Scientist: A glutamate on a strand of Rhizobium phosphopantetheine-protein transferase takes hydrogen bonds from both the side chains and the backbone of a 69-residue helical minibinder.

The transferase, our target: MPVVEPLADIRQVDIWNWSLEIPASEDAVSGTCLSQDELERAQRFVKPRDTRRYMAGRAGLRSILGDYLSIAPKDVRFSYTEFGKPYLDTTGERPLEFNLSHSADQALLAVSRHFTLGVDVEEIKPIAEDVAGHFFSAAECTELRAYPTHEHMAAFYRCWTRKEAFVKAHGAGLSLALDCFDVSLSASPQQILRRLDPAVGAAQDWMIMNIDVAEGFCAAVAVLNSGQHVHLRYCGDWRARPRIASIT

The starting binder: MSEEEKFLKRVEELEKEVVEAYEKGRLTDSWYWNIIEKIDILEYKAEKAGIQDVEALERVRKLFENLTA

Predicted complex (target, then binder):
Amino acid sequence: MPVVEPLADIRQVDIWNWSLEIPASEDAVSGTCLSQDELERAQRFVKPRDTRRYMAGRAGLRSILGDYLSIAPKDVRFSYTEFGKPYLDTTGERPLEFNLSHSADQALLAVSRHFTLGVDVEEIKPIAEDVAGHFFSAAECTELRAYPTHEHMAAFYRCWTRKEAFVKAHGAGLSLALDCFDVSLSASPQQILRRLDPAVGAAQDWMIMNIDVAEGFCAAVAVLNSGQHVHLRYCGDWRARPRIASIT
Amino acid sequence: MSEEEKFLKRVEELEKEVVEAYEKGRLTDSWYWNIIEKIDILEYKAEKAGIQDVEALERVRKLFENLTA
């Protein structure tokens, strides 16, 4: 009797990306995915757009995680670390790592059965010039200033999303000083994480990768891969049913 | 530290985060939604711990809404 090893790549990170702008005819579908507490939270937003984006984001999150867990979206249970990072509230459970980010009309979710991870997505838009000095390292600020002025916004958001993804993945019980590490601002870098303070960890244990999203956005994922190769699988919009076979 | 003391300390830390980000520059969209989530988490933890006095959190929520209007 042949032994069939699981060929699912445990080094896989699934990337889901969906629009938070849904037709009004689909609003009711979002509501059926949410818990009662989330429905009540949605009613507290002043702006109807924020209500719709919140509901579309949580519906996608719950629907995707529910598929991985083989449970209904509304039955997915969350807990939170001491520092606010959500994780799955499952008794005795097998790990399913995830991290959600959204900006403007885009949601981004990374899922892995093995790697600790974090993601960030941001709409590229004007920012105050002094923000980089407060959040980036001296090396990163120097690299930013070297870009032509018309490239500053894109370079800023490449740096920001890469740093935010790392901070979210690190998930520190400590306030992680943003000058403890350097990321590349390059659009096509060979290696994004350039420096990590040894007191924080070993840079070679981490991988930061670009994520392709809608035009006008930057996004990144950070993964604690411990030197292993990471394979990104782009799964698309959860409403388009990208993985029929795994649902069986 | 009591659950009420832990809650109030985290609300204070969140208020500082909101004020410092505003004073130092423009807030990113993902930061905006991360703050909303932190407010929601603190509200949930207060309810589970039976903490009745959540006025400090509500003040932070209103501050955040005013700064991001």

How do they fit together?

Colleague: That is target Glu122, held by binder Thr28 and Ser30. The binder's second helix continues past target Phe45, Arg41 and Tyr80. Nothing here is measured: the structures are computed, and each effect is judged from the predicted interface. Every candidate carries substitutions in the incumbent, the best binder so far.

Scientist: Would phenylalanine in place of Ile39 disrupt binding?

Colleague: No, predicted binding looks undisturbed. Neither side chain keeps a target contact from this spot on the second helix, which probably explains the tolerance. The starting design remains the incumbent.

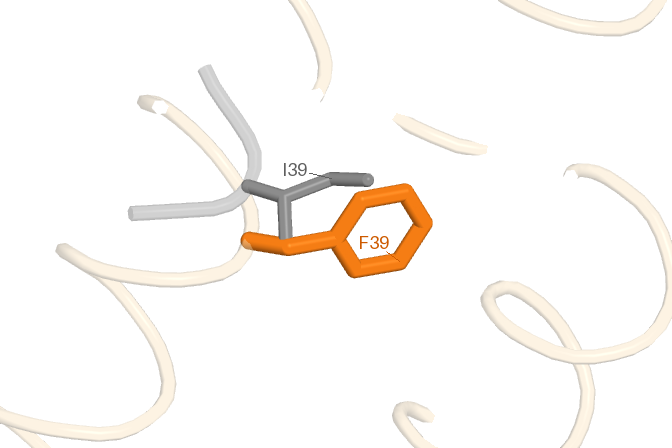
Phenylalanine in place of Ile39, with no target residue near enough to draw; close-ups show old side chains gray, new ones orange and target residues blue. In every panel, a dashed line is a polar contact in that particular model; the description keeps to bonds found in a majority of the models.

Scientist: I'm thinking about histidine in place of Lys24 and tryptophan in place of Arg61. Worth it?

Colleague: Probably, yes. A gain in binding is predicted. On the first helix, histidine keeps lysine's contact with target His134 and adds Phe135. On the third, tryptophan rests against target Arg44, where arginine puts like charges together, and binder Glu58 gains a salt bridge to Arg44. Less repulsion and more packing may both help, though their shares are unknown. Both substitutions carry forward.

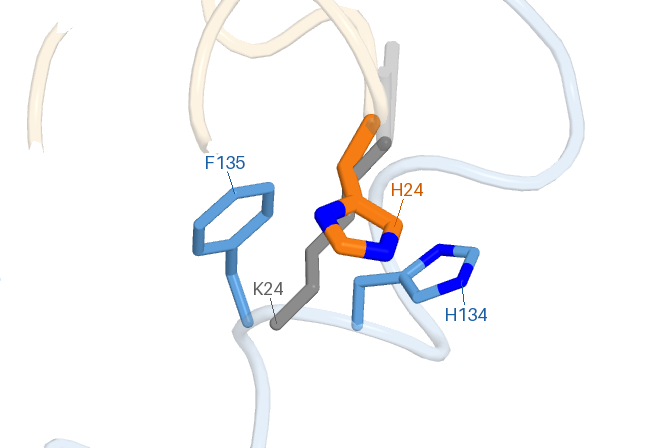
Histidine in place of Lys24, beside target His134 and Phe135.

Scientist: Is it true that lysines in place of Glu43 and Glu47 would leave binding unaffected?

Colleague: No, binding is predicted to rise. On the second helix, position 43 gives up salt bridges to target Arg41 and Arg44 and only grazes Glu40. Position 47, however, turns a like-charge encounter with target Asp37 into a salt bridge, and binder Ile36 and Trp61 settle against target Arg41. Better charge matching plausibly outweighs the losses, and the pair joins the incumbent.

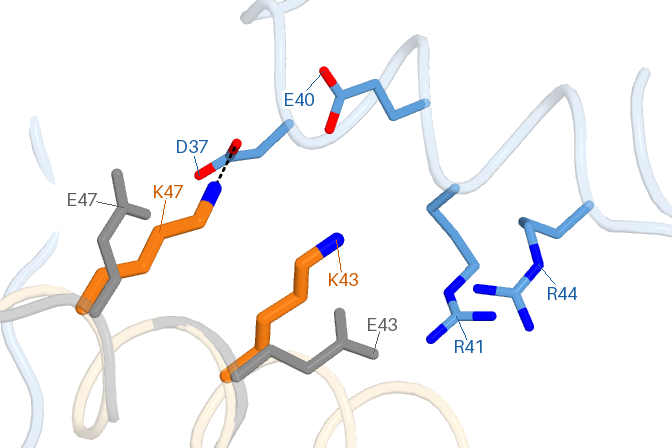
Lysines in place of Glu43 and Glu47, with target Asp37, Glu40, Arg41 and Arg44.

Scientist: Is it correct to say that glutamate in place of Asp29 outperforms the incumbent?

Colleague: Incorrect; it is predicted to underperform. At the start of the second helix, aspartate hydrogen-bonds to target Ser103 and the Ala104 backbone and pairs with Lys125. Glutamate keeps the Ala104 and Lys125 links, but loses the Ser103 bond and its own backbone's bond to target Glu122. The charge is unchanged, so the extra length seems responsible.

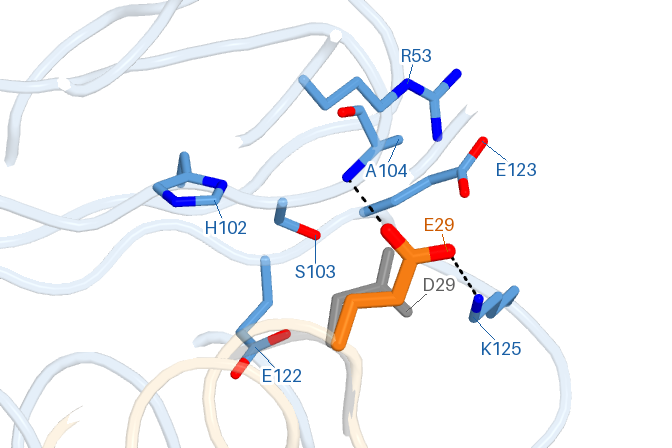
Glutamate in place of Asp29, with target Ser103, Ala104, Glu122 and Lys125.

Scientist: Would leucine in place of Glu13 and aspartate in place of Glu58 disrupt binding?

Colleague: Yes, weaker binding is expected. Position 13, on the first helix, merely trades a glancing touch on target Leu174 for one on Glu82. Aspartate at 58 loses the bridge to target Arg44, perhaps for lack of reach, and binder His24 slips off target Phe135. Either substitution could contribute.

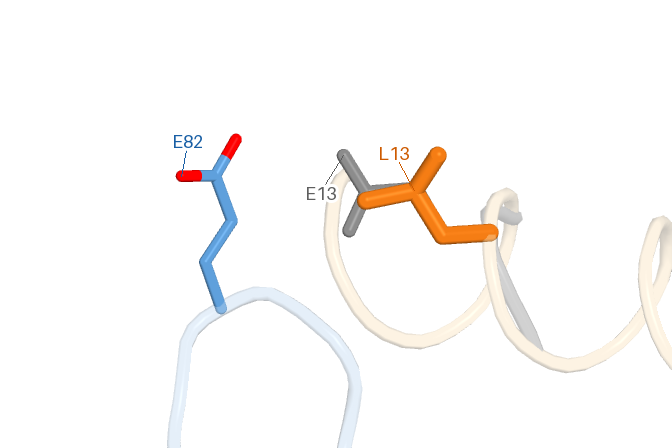
Leucine in place of Glu13 near target Glu82, with the old binder laid onto the new pose.

Scientist: What about glutamine in place of Asp40 and tyrosine in place of Glu58? Worth it?

Colleague: Probably not; binding is predicted to fall sharply. The incumbent's acids pair with target Arg41 and Arg44, respectively, and both replacements are neutral. Losing those attractions is a plausible cause, but this candidate cannot be placed reliably, so its contacts are unknown.

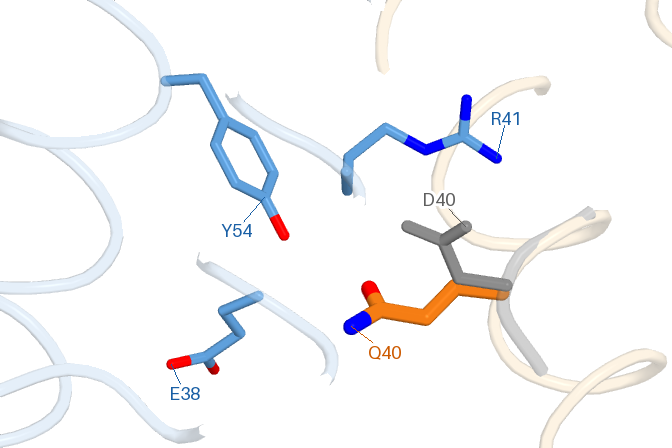
Glutamine in place of Asp40, laid onto the earlier pose beside target Glu38, Arg41 and Tyr54.

Scientist: Is it true that glutamate in place of Asp40 and leucine in place of Ile41 would leave binding unaffected?

Colleague: No, modelled binding drops. Glutamate still pairs with target Arg41, and leucine still lies against target Tyr80 and Gly84. Nearby, though, binder Lys45 loses its hydrogen bond to the target's Thr81 backbone, and binder Lys43 approaches the like charge of Arg41. Conservative substitutions can apparently unsettle their neighbours.

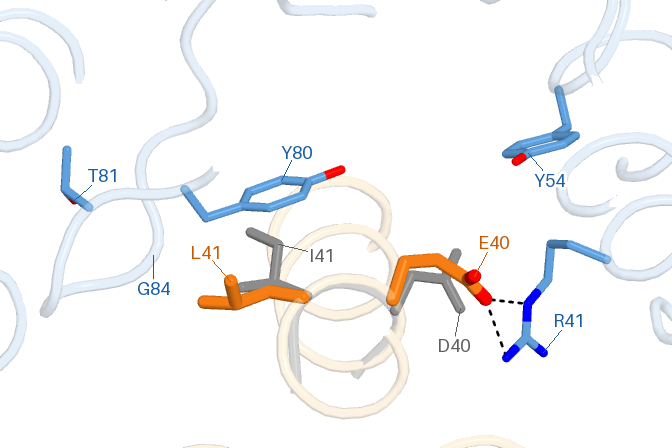
Glutamate in place of Asp40 and leucine in place of Ile41, with target Arg41, Tyr80 and Gly84.

Scientist: Is it correct that tyrosine in place of Arg26, with asparagine in place of Asp29, beats the incumbent?

Colleague: Incorrect; it is predicted to do far worse. The binder's loop residue Arg26 lies against target Phe135 and Trp160 and pairs with Glu164, while binder Asp29 pairs with target Lys125. Neutral replacements cannot form those salt bridges, but without a trustworthy structure that explanation is tentative.

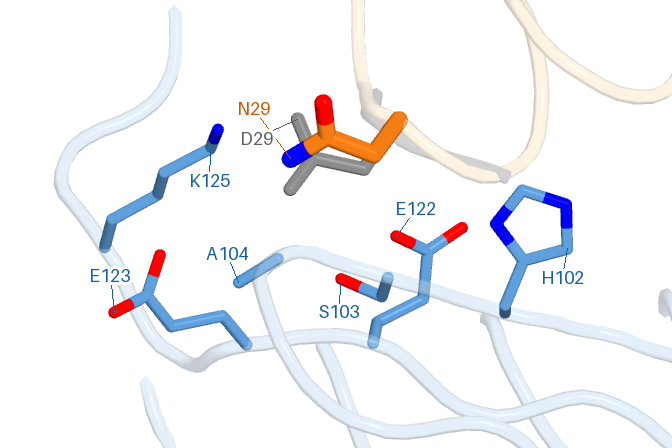
Asparagine in place of Asp29, laid onto the earlier pose near target Ser103, Glu122 and Lys125.

Scientist: Would phenylalanine in place of Tyr44 disrupt binding?

Colleague: No, binding looks undisturbed in the prediction. Either ring on the second helix rests against target Tyr80, suggesting that the hydroxyl adds little. The incumbent keeps tyrosine.

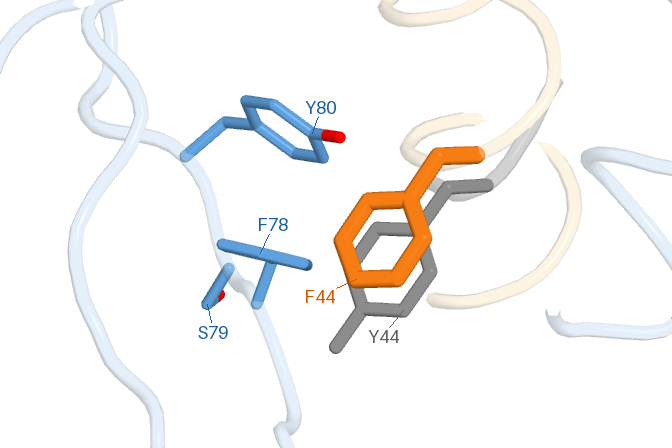
Phenylalanine in place of Tyr44, with target Phe78, Ser79 and Tyr80.

Scientist: Is glutamate in place of Asp40 worth making on its own?

Colleague: Probably not; predicted binding falls. Glutamate retains the bridge to target Arg41 and even adds a hydrogen bond to Tyr54. Yet binder Asp29 loses its backbone bond to target Glu122, and binder Ile36 leaves Arg41. The longer acid may nudge the helix out of position, and it could account for the earlier loss alongside leucine.

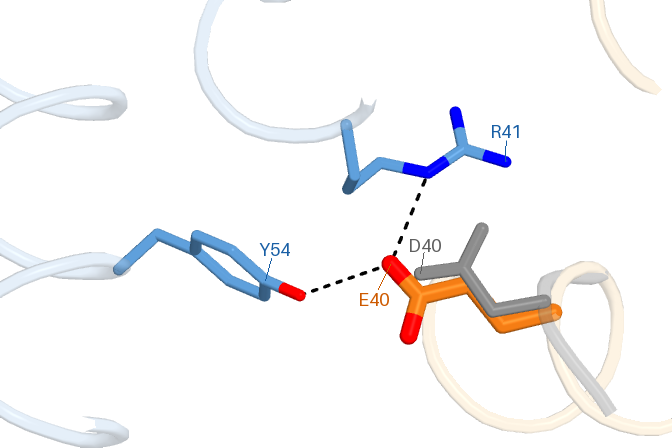
Glutamate in place of Asp40, with target Arg41 and Tyr54.

Scientist: Is it true that phenylalanine in place of Lys47 and aspartate in place of Glu65 would leave binding unaffected?

Colleague: No, a large drop is predicted, with no dependable binding arrangement. Phenylalanine cannot replace lysine's salt bridge to target Asp37. Binder Glu65, on the third helix, only brushes target Arg44 and Val46, so the lost bridge is the likelier cause, though neither substitution is isolated.

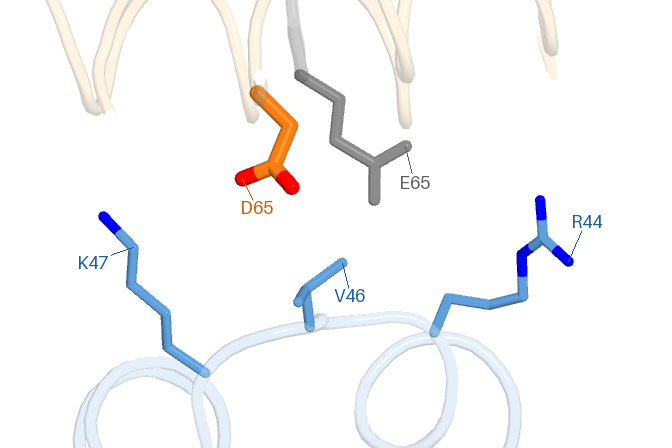
Aspartate in place of Glu65, with target Arg44, Val46 and Lys47.

Scientist: Is it correct that serine in place of Thr28, with arginine in place of Trp61, outperforms the incumbent?

Colleague: Incorrect; it falls far behind in the prediction, and its placement is uncertain. In the incumbent, loop residue Thr28 nestles against target Glu122 and Trp160, while binder Trp61 covers target Arg41 and Arg44. Removing a methyl group and returning a positive charge beside those arginines could both hurt.

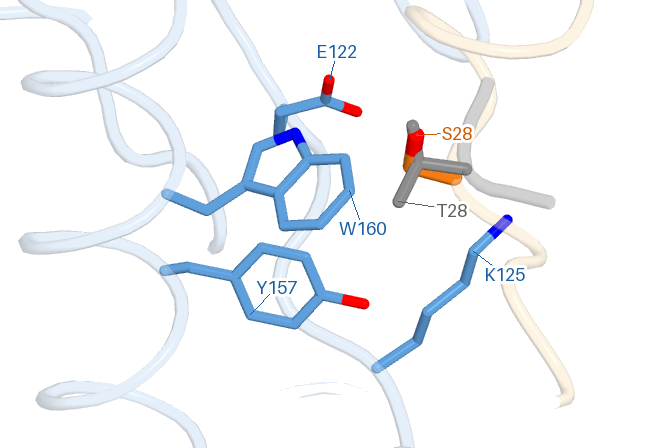
Serine in place of Thr28, with target Glu122, Lys125, Tyr157 and Trp160.

Scientist: Would threonine in place of Asp29 disrupt binding?

Colleague: Yes, severe disruption is predicted, leaving no credible pose to inspect. Threonine is branched and uncharged, so it presumably cannot reproduce aspartate's network with target Ser103, Ala104 and Lys125. Together with the glutamate result, this suggests that both shape and charge matter.

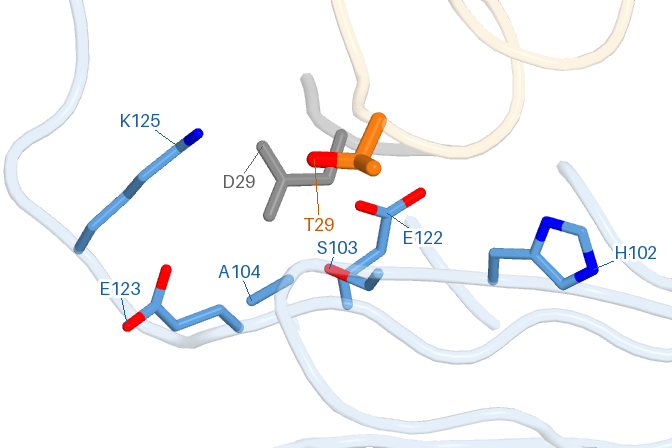
Threonine in place of Asp29, with target Ser103, Ala104, Glu122 and Lys125.

Scientist: I'm considering serine in place of Thr28 with glutamate in place of Lys47. Worth it?

Colleague: Probably not; binding is expected to weaken. Serine keeps the hydrogen bond to target Glu122 but loses threonine's packing there and on Trp160. Glutamate forfeits the bridge to target Asp37. Either loss may matter. Since serine permits a defined pose here, its earlier, larger setback probably also involves the arginine at binder position 61.

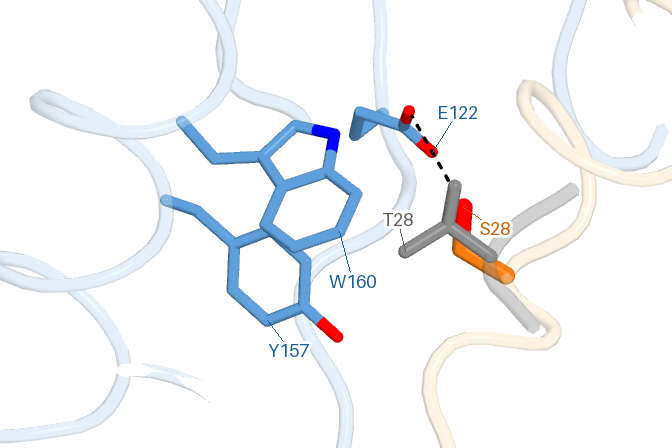
Serine in place of Thr28, with target Glu122, Tyr157 and Trp160.

Scientist: Is it true that arginine in place of Lys45 and alanine in place of Glu58 would leave binding unaffected?

Colleague: No, computed binding drops. From the second helix, lysine hydrogen-bonds to the target backbone at Thr81 and Glu82, whereas arginine holds only Thr81. Alanine removes the bridge to target Arg44, and binder Trp61 loses touch with target Arg41. The two substitutions' effects cannot be separated.

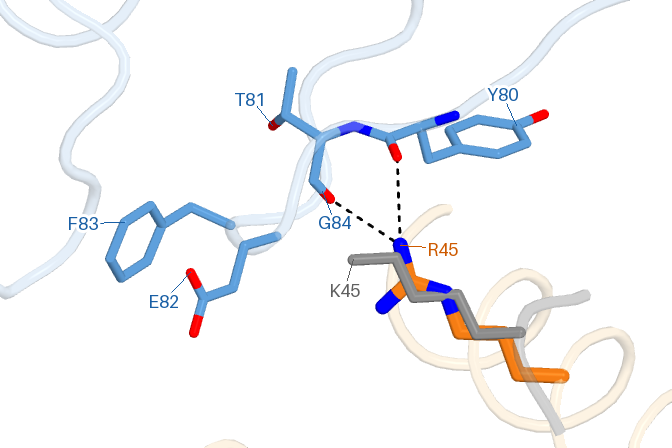
Arginine in place of Lys45, with target Tyr80, Thr81 and Glu82.

Scientist: Is it correct that tyrosine in place of Asp29, with tryptophan in place of Ile36, beats the incumbent?

Colleague: Incorrect; it is predicted to underperform, and it sits differently. Tyrosine leaves the polar site around target Ser103 for Phe135, Trp160 and Leu174, among others. Position 36 moves from target Arg41 and Phe45 to Val131, His134 and Phe135. The bulky rings may fit the original arrangement poorly, and their new contacts apparently fail to compensate.

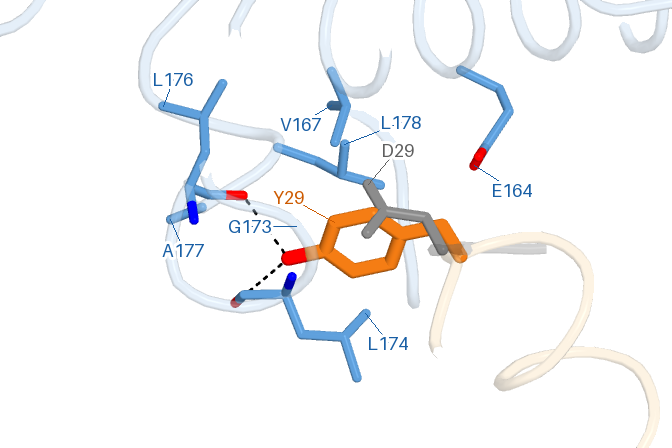
Tyrosine in place of Asp29 near target Glu164, Val167, Leu174 and Leu178, with the old binder laid onto the new pose.

Scientist: Would alanine in place of Ile41 disrupt binding?

Colleague: No, it greatly enhances predicted binding. Alanine touches target Tyr80 and Gly84, just as isoleucine does. Binder Glu37 regains contact with target Pro86, while binder Asp40 loses packing against target Arg41 but keeps the salt bridge. These changes hardly explain so large a gain; perhaps a smaller side chain lets the helix seat more comfortably. This candidate becomes the incumbent.

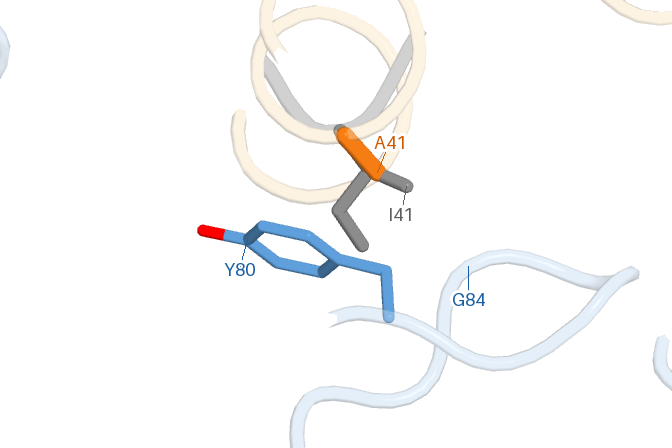
Alanine in place of Ile41, with target Tyr80 and Gly84.

Scientist: How about glycine in place of Ser30 and tryptophan in place of Tyr44? Worth it?

Colleague: Not for binding; essentially no change is expected. Glycine loses serine's side-chain bonds to target Asp120 and Glu122 but keeps the backbone bond to Glu122. Tryptophan, like tyrosine, lies against target Ser79 and Tyr80. Binder Asp29 also loses its bonds to target Ser103 and Glu122, and binder Ile36 leaves target Arg41. The contacts don't explain why these losses are tolerated. The incumbent stays.

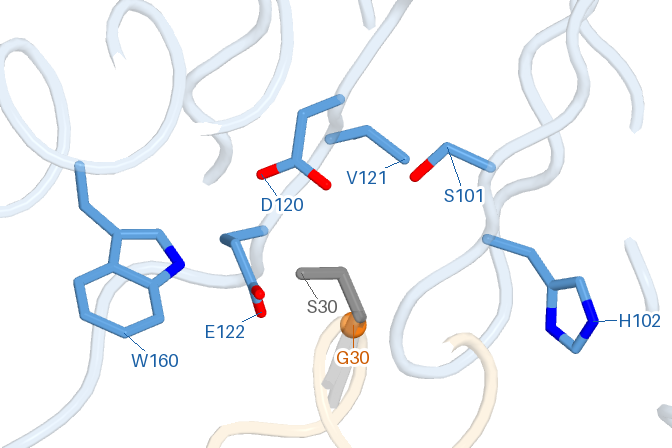
Glycine in place of Ser30, with target His102, Asp120 and Glu122.

Scientist: Which design comes out best overall?

Colleague: The one carrying His24, Ala41, Lys43, Lys47 and Trp61. It is predicted to bind far better than the start, with a confidently modelled interface.

Its sequence: MSEEEKFLKRVEELEKEVVEAYEHGRLTDSWYWNIIEKIDALKYKAKKAGIQDVEALERVWKLFENLTA

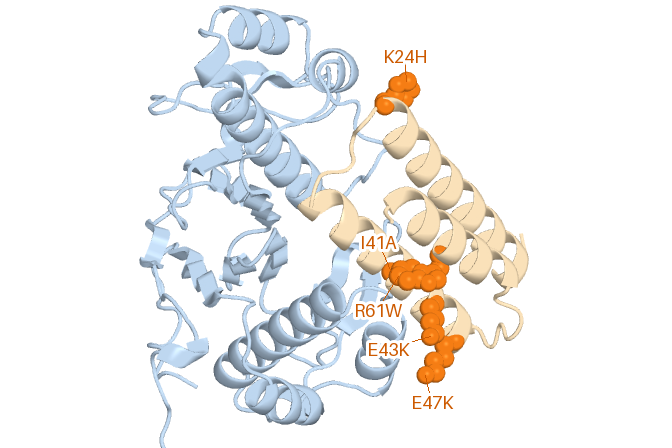
The whole final complex, with the target pale blue, the binder pale orange and side chains that differ from the start as orange spheres.

Scientist: So what does this target want from a binder?

Colleague: The predictions favor an interface built on the second helix and the preceding loop. Keep binder Arg26 against target Glu164, Thr28 against target Glu122 and Trp160, and especially Asp29 beside target Ser103 and Lys125. Binder Trp33 and Ile36 cover target Phe45, though neither is varied alone. Facing target Tyr80, the preference is for a small alanine at binder position 41, with lysine at 45 reaching the neighbouring backbone. Position 44 accepts different aromatic rings.

They also favor matching the target's charged helix: binder Asp40 for target Arg41, binder Glu58 for target Arg44, and binder Lys43 and Lys47 for target Glu40 and Asp37. Tryptophan at 61 over the target's arginines and histidine at 24 by target Phe135 are supported as a pair.

The predictions argue against lengthening the binder's aspartates at 29 and 40, or putting threonine at 29. Less certainly, because those substitutions come in pairs, they discourage removing the charges at 26, 47 and 58, trimming Thr28, or returning a positive charge to 61.